# Mutating a minibinder against a mycobacterial DUF732 protein

The target was a DUF732 domain-containing protein from Mycobacteriaceae, possibly a single domain of it.

Target sequence: MADNADSKFLNGLSYLRDTGFDVKDYNRGELIATGHLVCNLFDQGKDSPTVTGAVVGKLNMWGVRNPSYNATWIVKGATSSYCPAHNAKTGPI

Starting binder: MSSKEQEAIVKLFEKLSKGFIKALKEAEKMKLSDLGKLSSKQMEKLFNKNRPKLTEVIKKILEKEGFDGDPDEVFDYLAEVFVAML

Modelled complex:
């Protein structure tokens, strides 16, 4: 189940290549850990813009273009793959 | 919260994280790639070493953008985010 969730998450991110986030350029473990960070922050009661802001910070650390746009989709992918109980926080899926 | 309000908060974090990273790079005379090589413990030490400068950068960005958040709380959040997964 966890391996399938990781594949689902990473495959969902492949669509961000055209917006400046190519999954192949980044460490797989760090991407998966970012997905879990999203879920952990929502579990702590953080709201959606705060959680998205955390992912923006990670993307800025990695030098990713369009960090706000890409972060929004990473958050949606993470809740879909790792914490579906939080899906309502990320807007329509 | 409206889509516009959410977008404004995310943009604020974009500015905060960019300013945080820039100030750290300048203080430590490091490239972004050099930061990515640090362990979580090393990164935490650099953040703590530079807390006064990083907190001041955060404060100025919050003031410029019209947010009245606590710079120390924002520092703690950003530091935790940058360290949590390295």
């Amino acid at each position: 189940m966890a391996d399938n969730a990781d594949s689902k998450f990473l495959n969902g991110l492949s669509y961000l290549r055209d917006t400046g986030f190519d999954v192949k350029d980044y460490n797989r473990g760090e991407l998966i850990a970012t997905g879990h960070l999203v879920c952990n922050l929502f579990d702590q009661g953080k709201d959606s813009p705060t959680v998205t802001g955390a992912v923006v910070g990670k993307l800025n650390m990695w030098g990713v273009r369009n960090p706000s746009y890409n972060a929004t989709w990473i958050v949606k992918g993470a809740t879909s793959s790792y914490c579906p109980a939080h899906n309502a926080k990320t807007g329509p899926i | 919260m409206s889509s516009k309000e959410q977008e404004a908060i995310v943009k604020l974090f974009e500015k905060l994280s960019k300013g945080f990273i820039k100030a750290l790079k300048e203080a430590e005379k490091m490239k972004l790639s050099d930061l990515g090589k640090l362990s979580s413990k090393q990164m935490e030490k650099l953040f703590n070493k530079n807390r006064p400068k990083l907190t001041e950068v955060i404060k100025k960005i919050l003031e410029k953008e019209g947010f009245d958040g606590d710079p120390d709380e924002v520092f703690d959040y950003l530091a935790e985010v940058f360290v949590a997964m390295l």

All structures and binding effects described here were predicted by computation, and none was measured.

## Step 1: T55V

The binder's T55, in helix 3, had no lasting contact with the target. With valine there, computed binding was essentially unchanged. V55 made no steady contact either, which probably explains why trading a hydroxyl for a methyl mattered so little. The starting design remained the baseline.

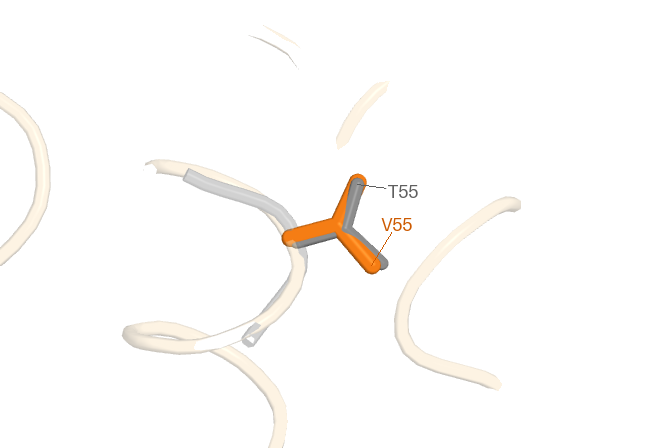
T55V, with no target residue near enough to draw; close-ups show old side chains in gray, new ones in orange and target residues in blue. Throughout, dashed lines are the polar contacts of just the one model drawn; some don't hold up in repeat predictions, and the text doesn't count them.

## Step 2: S17F/L32M/V81L

S17, in helix 1, hydrogen-bonded to target N60. L32 in helix 2 lay against target M61, and V81 in helix 4 against target A54. Computed binding went down sharply, and the mutations were dropped. The variant had no reliable placement on the target. Phenylalanine cannot make serine's side-chain hydrogen bond, and the larger residues at 17 and 81 may have crowded the target's helix.

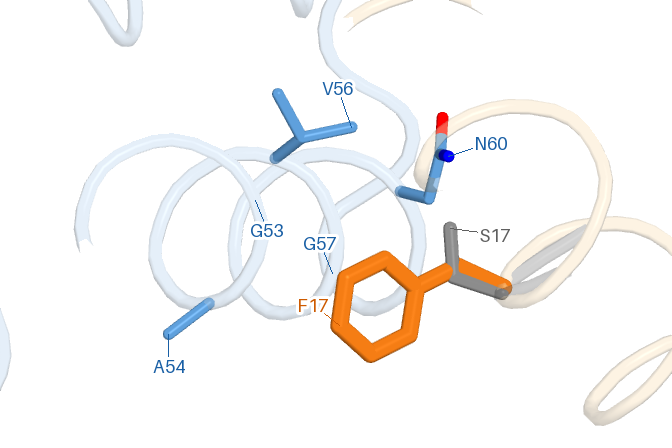
S17F, overlaid on the baseline pose, near target G53, V56, G57 and N60.

## Step 3: I21V/L35Y/L86E

I21 in helix 1 touched target N60 and M61, L35 in helix 2 also met M61, and the C-terminal L86 grazed target E30. The combination was predicted to weaken binding greatly and was discarded. No dependable pose emerged. Altered packing around M61 or repulsion between E86 and E30 could each have contributed.

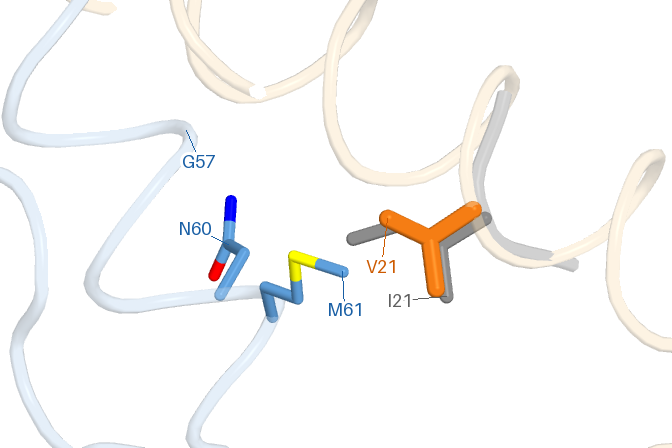
I21V beside target G57, N60 and M61.

## Step 4: S17R/I21V/M85E

This step changed S17 and I21, both partners of target N60, and M85, which rested on target K58 from the C-terminal loop. Computed binding fell steeply, so the baseline stood. The binding position became uncertain. Glutamate might have paired with K58, but any such benefit was possibly outweighed by a long arginine in serine's place and a shorter side chain at 21.

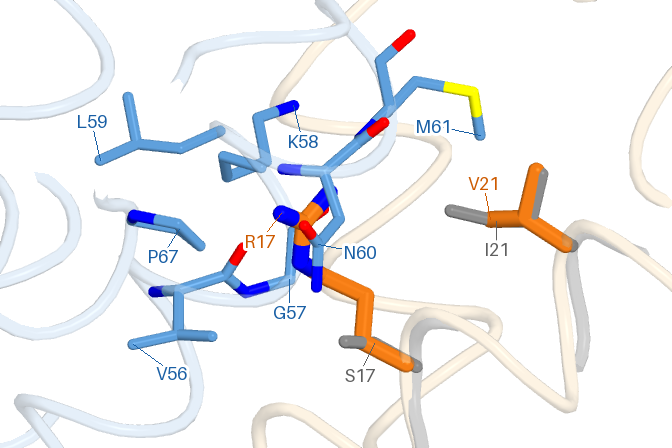
S17R and I21V, overlaid on the baseline pose, near target V56, G57, N60 and M61.

## Step 5: F13A/E14V/I21T

All three positions lay in helix 1. F13 covered target G53, and I21 met N60 and M61. E14 touched target V56 and P67 and hydrogen-bonded to S68, with a backbone-mediated bond to N60. The set was predicted to weaken binding severely and was rejected. No convincing complex remained. Glycine leaves an open patch that a ring can cover and alanine hardly can, though the lost carboxylate at 14 or hydrophobic surface at 21 may have mattered as much.

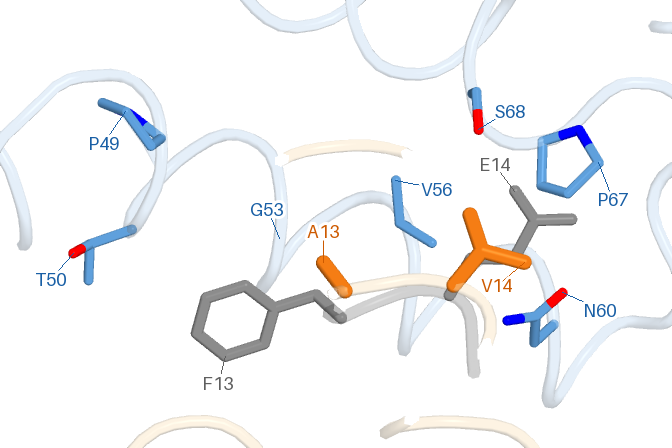
E14V and F13A with target G53, V56, N60, P67 and S68.

## Step 6: L78M/L86A

L78, in helix 4, had no regular partner on the target, and L86 only brushed target E30. Computed binding went far down, and neither mutation was kept. The variant could not be placed with confidence, a result that such sparse original contacts did not explain.

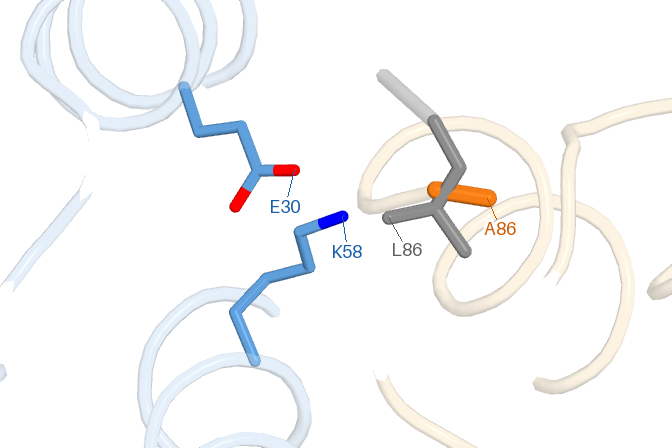
L86A, overlaid on the baseline pose, near target E30 and K58.

## Step 7: F82Y

F82, in helix 4, sat against target G57 and M61. On its own, this mutation was predicted to weaken binding greatly, and phenylalanine stayed. No trustworthy pose was found. Tyrosine adds only a hydroxyl, so a likely reason was the cost of burying a polar group in a snug, nonpolar site.

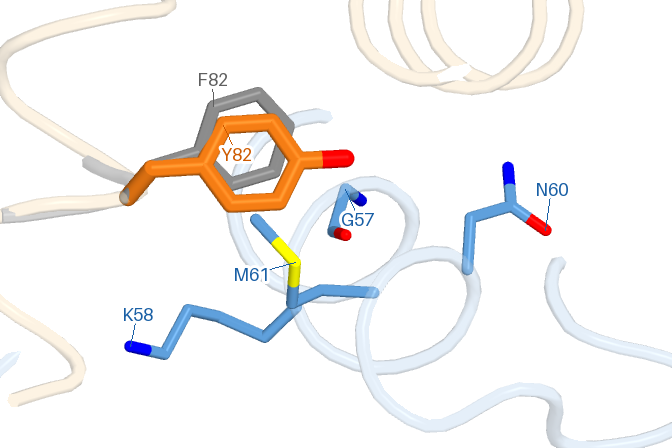
F82Y, overlaid on the baseline pose, near target G57, K58, N60 and M61.

## Step 8: A84M

A84, in the C-terminal loop, made only glancing contact with target L37. Methionine sent computed binding sharply down and was not retained. The pose was no longer well defined. A hydrophobic side chain beside a leucine seems chemically reasonable, and the contacts offered no explanation.

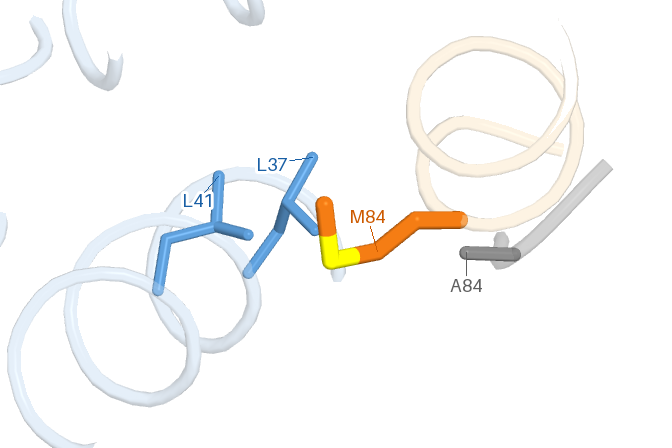
A84M, overlaid on the baseline pose, near target L37 and L41.

## Step 9: E14K/V81Y/L86M

E14 engaged target V56, N60, P67 and S68, V81 touched A54, and L86 sat at the edge of E30. Computed binding dropped a long way, leaving the baseline in place. The variant lacked a settled position. Lysine cannot accept hydrogen bonds as glutamate does, and tyrosine may have been too large at 81, as leucine perhaps was in step 2.

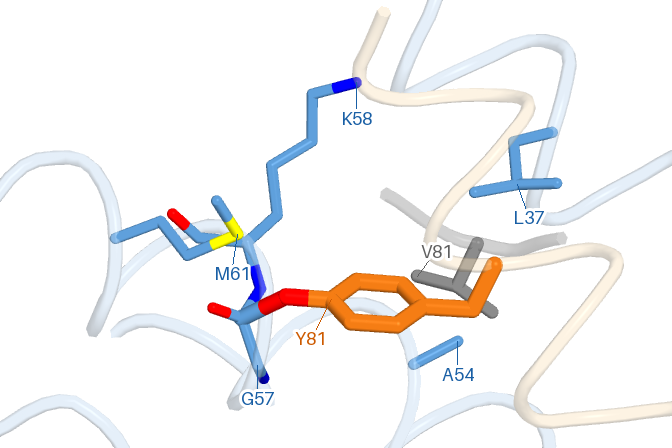
V81Y among target L37, A54, G57, K58 and M61.

## Step 10: L35I/Y77H/M85E

L35 touched target M61, and M85 touched K58. Y77, in helix 4, lay on target T50 and A54 and hydrogen-bonded to the T50 backbone. Together the mutations were predicted to weaken binding heavily, and they were set aside. No reliable arrangement resulted. The shorter histidine may have missed the T50 backbone, but its effect could not be separated from the other two.

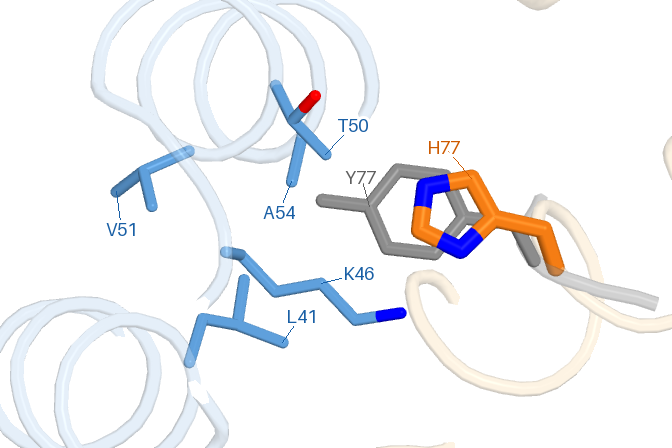
Y77H near target L41, K46, T50 and A54.

## Step 11: A84Y/M85H

In the binder's C-terminal loop, A84 skimmed target L37 and M85 leaned on K58. Computed binding went up by a large margin, and this variant became the baseline.

Y84 lay along target A33, H36, L37 and N40 and made a backbone-mediated hydrogen bond with K58. H85 hydrogen-bonded to target E30. Elsewhere, L86 gained contacts with target A33 and H36, and Y77 with K46. The loop had apparently anchored itself on another target helix, with a broad ring covering its surface and histidine suiting the carboxylate. Since methionine at 84 had lowered computed binding, bulk alone seemed insufficient, although the credit belonged to the pair.

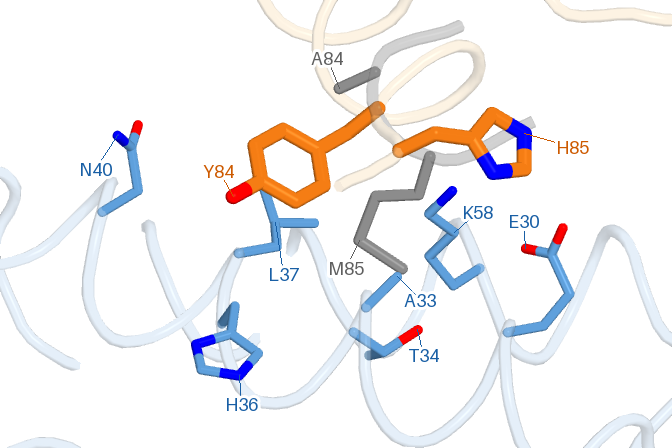
A84Y and M85H with target E30, A33, H36, L37, N40 and K58.

## Step 12: L35M/Y77H

L35 still touched target M61. Y77 now contacted target L41, K46, T50 and A54 and retained its bond to the T50 backbone. Against the new baseline, computed binding went down steeply, and the pair was dropped. The placement again became unreliable. Histidine probably covered less of this patch than tyrosine, but both variants carrying it also changed L35, so either position could have been responsible.

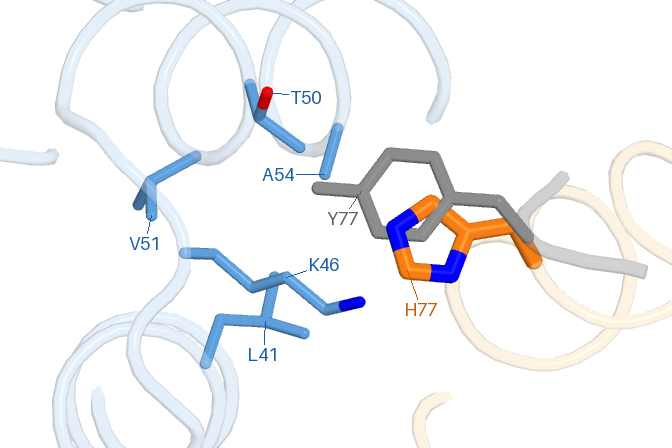
Y77H beside target L41, K46, T50, V51 and A54.

## Step 13: S17L/E80H

S17 hydrogen-bonded to target N60, and E80, in helix 4, to target Q44. These mutations were predicted to weaken binding greatly and were not adopted. No clear pose survived. Both bonds were at risk, and the result fitted steps 2 and 4 in suggesting little room at 17, though that position was never changed alone.

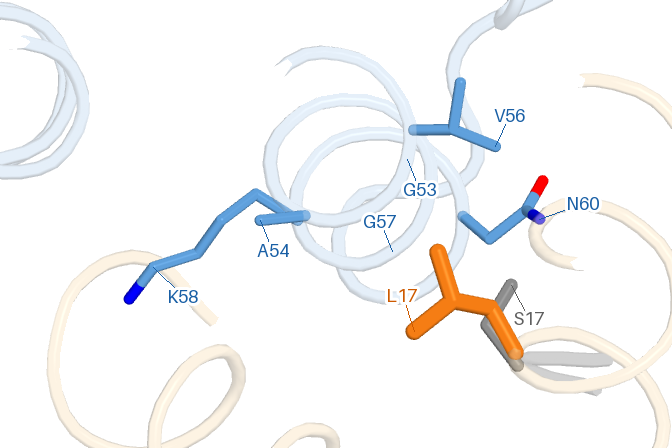
S17L, overlaid on the baseline pose, near target G53, V56, G57 and N60.

## Step 14: E80L/F82Y

E80 was bonded to target Q44, while F82 touched G57 and M61 and shared a backbone-mediated hydrogen bond with K58. Computed binding fell substantially, and the baseline was kept. L80 lost the Q44 bond and only grazed target L41. Y82 still met G57 and M61, but without the K58 bond, and the binder's M1 picked up target P49. The missing hydrogen bonds and the hydroxyl already disfavored in step 7 plausibly accounted for the decline.

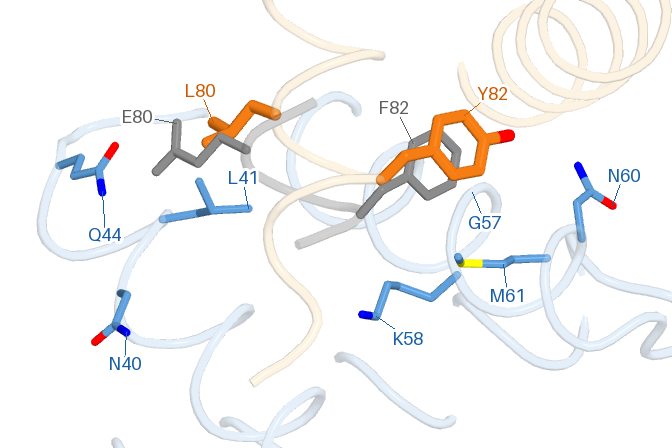
F82Y and E80L with target L41, Q44, G57, K58 and M61.

## Step 15: G36A

The binder's G36, in helix 2, had no persistent target contact. Alanine was predicted to strengthen binding and joined Y84 and H85 in the baseline. Its methyl lightly touched target M61. That small addition may have helped, as may alanine's greater tendency to form a helix.

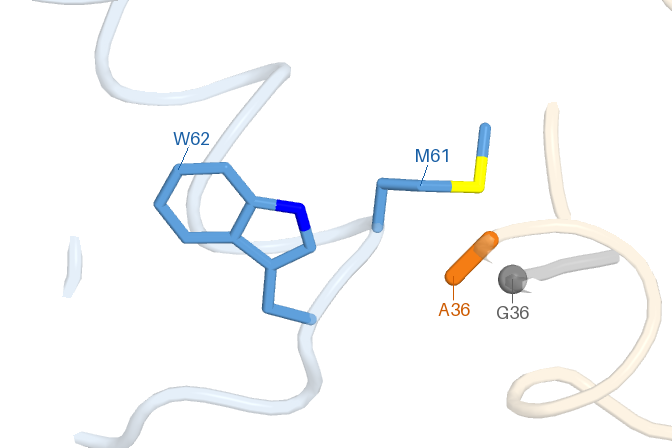
G36A near target M61 and W62.

## Step 16: E7A/E14D/L86A

E7, in helix 1, had no stable target contact. E14 engaged target V56, N60, P67 and S68, and L86 rested on target A33. Computed binding went up, and all three mutations were carried forward.

A7 still had no steady partner. D14 kept V56 and hydrogen-bonded to N60, giving up P67 and S68. A86 touched target G29 and E30, with a backbone-mediated bond to E30. Unlike valine or lysine, aspartate preserved the carboxylate, and alanine may have let the tail sit closer. L86A had also appeared in step 6, where computed binding fell, so L78M or the original loop may have been the difficulty there. No single mutation could be credited.

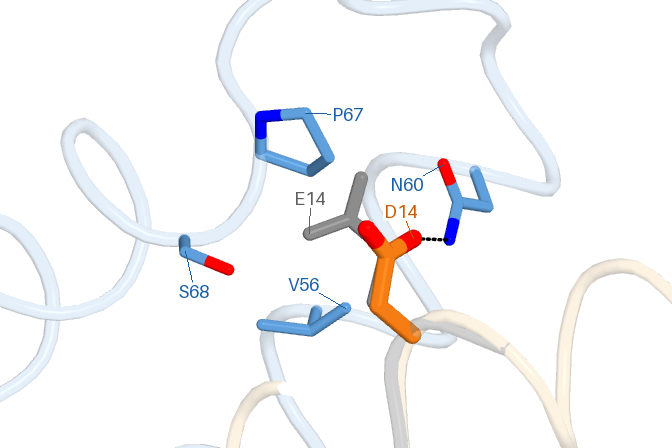
E14D with target V56, N60, P67 and S68.

## What the predictions favored

The best design came from step 16 and carried E7A/E14D/G36A/A84Y/H85-containing loop changes, in full E7A/E14D/G36A/A84Y/M85H/L86A. Its interface was confidently modelled, and its computed binding was far above that of the start.

Final binder: MSSKEQAAIVKLFDKLSKGFIKALKEAEKMKLSDLAKLSSKQMEKLFNKNRPKLTEVIKKILEKEGFDGDPDEVFDYLAEVFVYHA

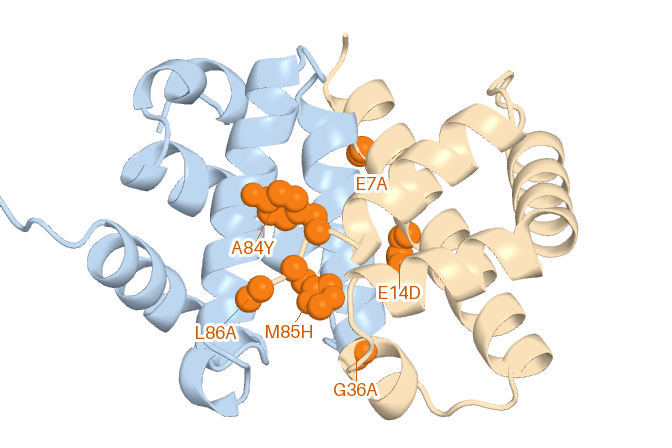
The final complex, with the target in pale blue, the binder in pale orange and side chains that differ from the start as orange spheres.

The predictions favored close packing along the target helix running from P49 to M61. Binder Q6, I9 and V10 met P49, the rings of F13 and F82 covered G53 and G57, and compact V81 lay over A54. Nonpolar I21, L32, A36 and F82 surrounded M61. Polar partners suited the rest: an acidic residue at 14 and a small serine at 17 for target N60, tyrosine at 77 for the T50 backbone, and glutamate at 80 for Q44. The large gain came from Y84 and H85 together, an aromatic ring against target A33 to N40 and a hydrogen-bonding partner for E30, with alanine fitting at 86.

The clearest things to avoid were tyrosine at 82 and methionine at 84, each disfavored alone. On evidence from combined mutations only, the predictions also argued against larger residues at 17 or 81, smaller ones at 13, 21 or 77, replacing L35, glutamate at 85, and losing the carboxylate at 14 or 80.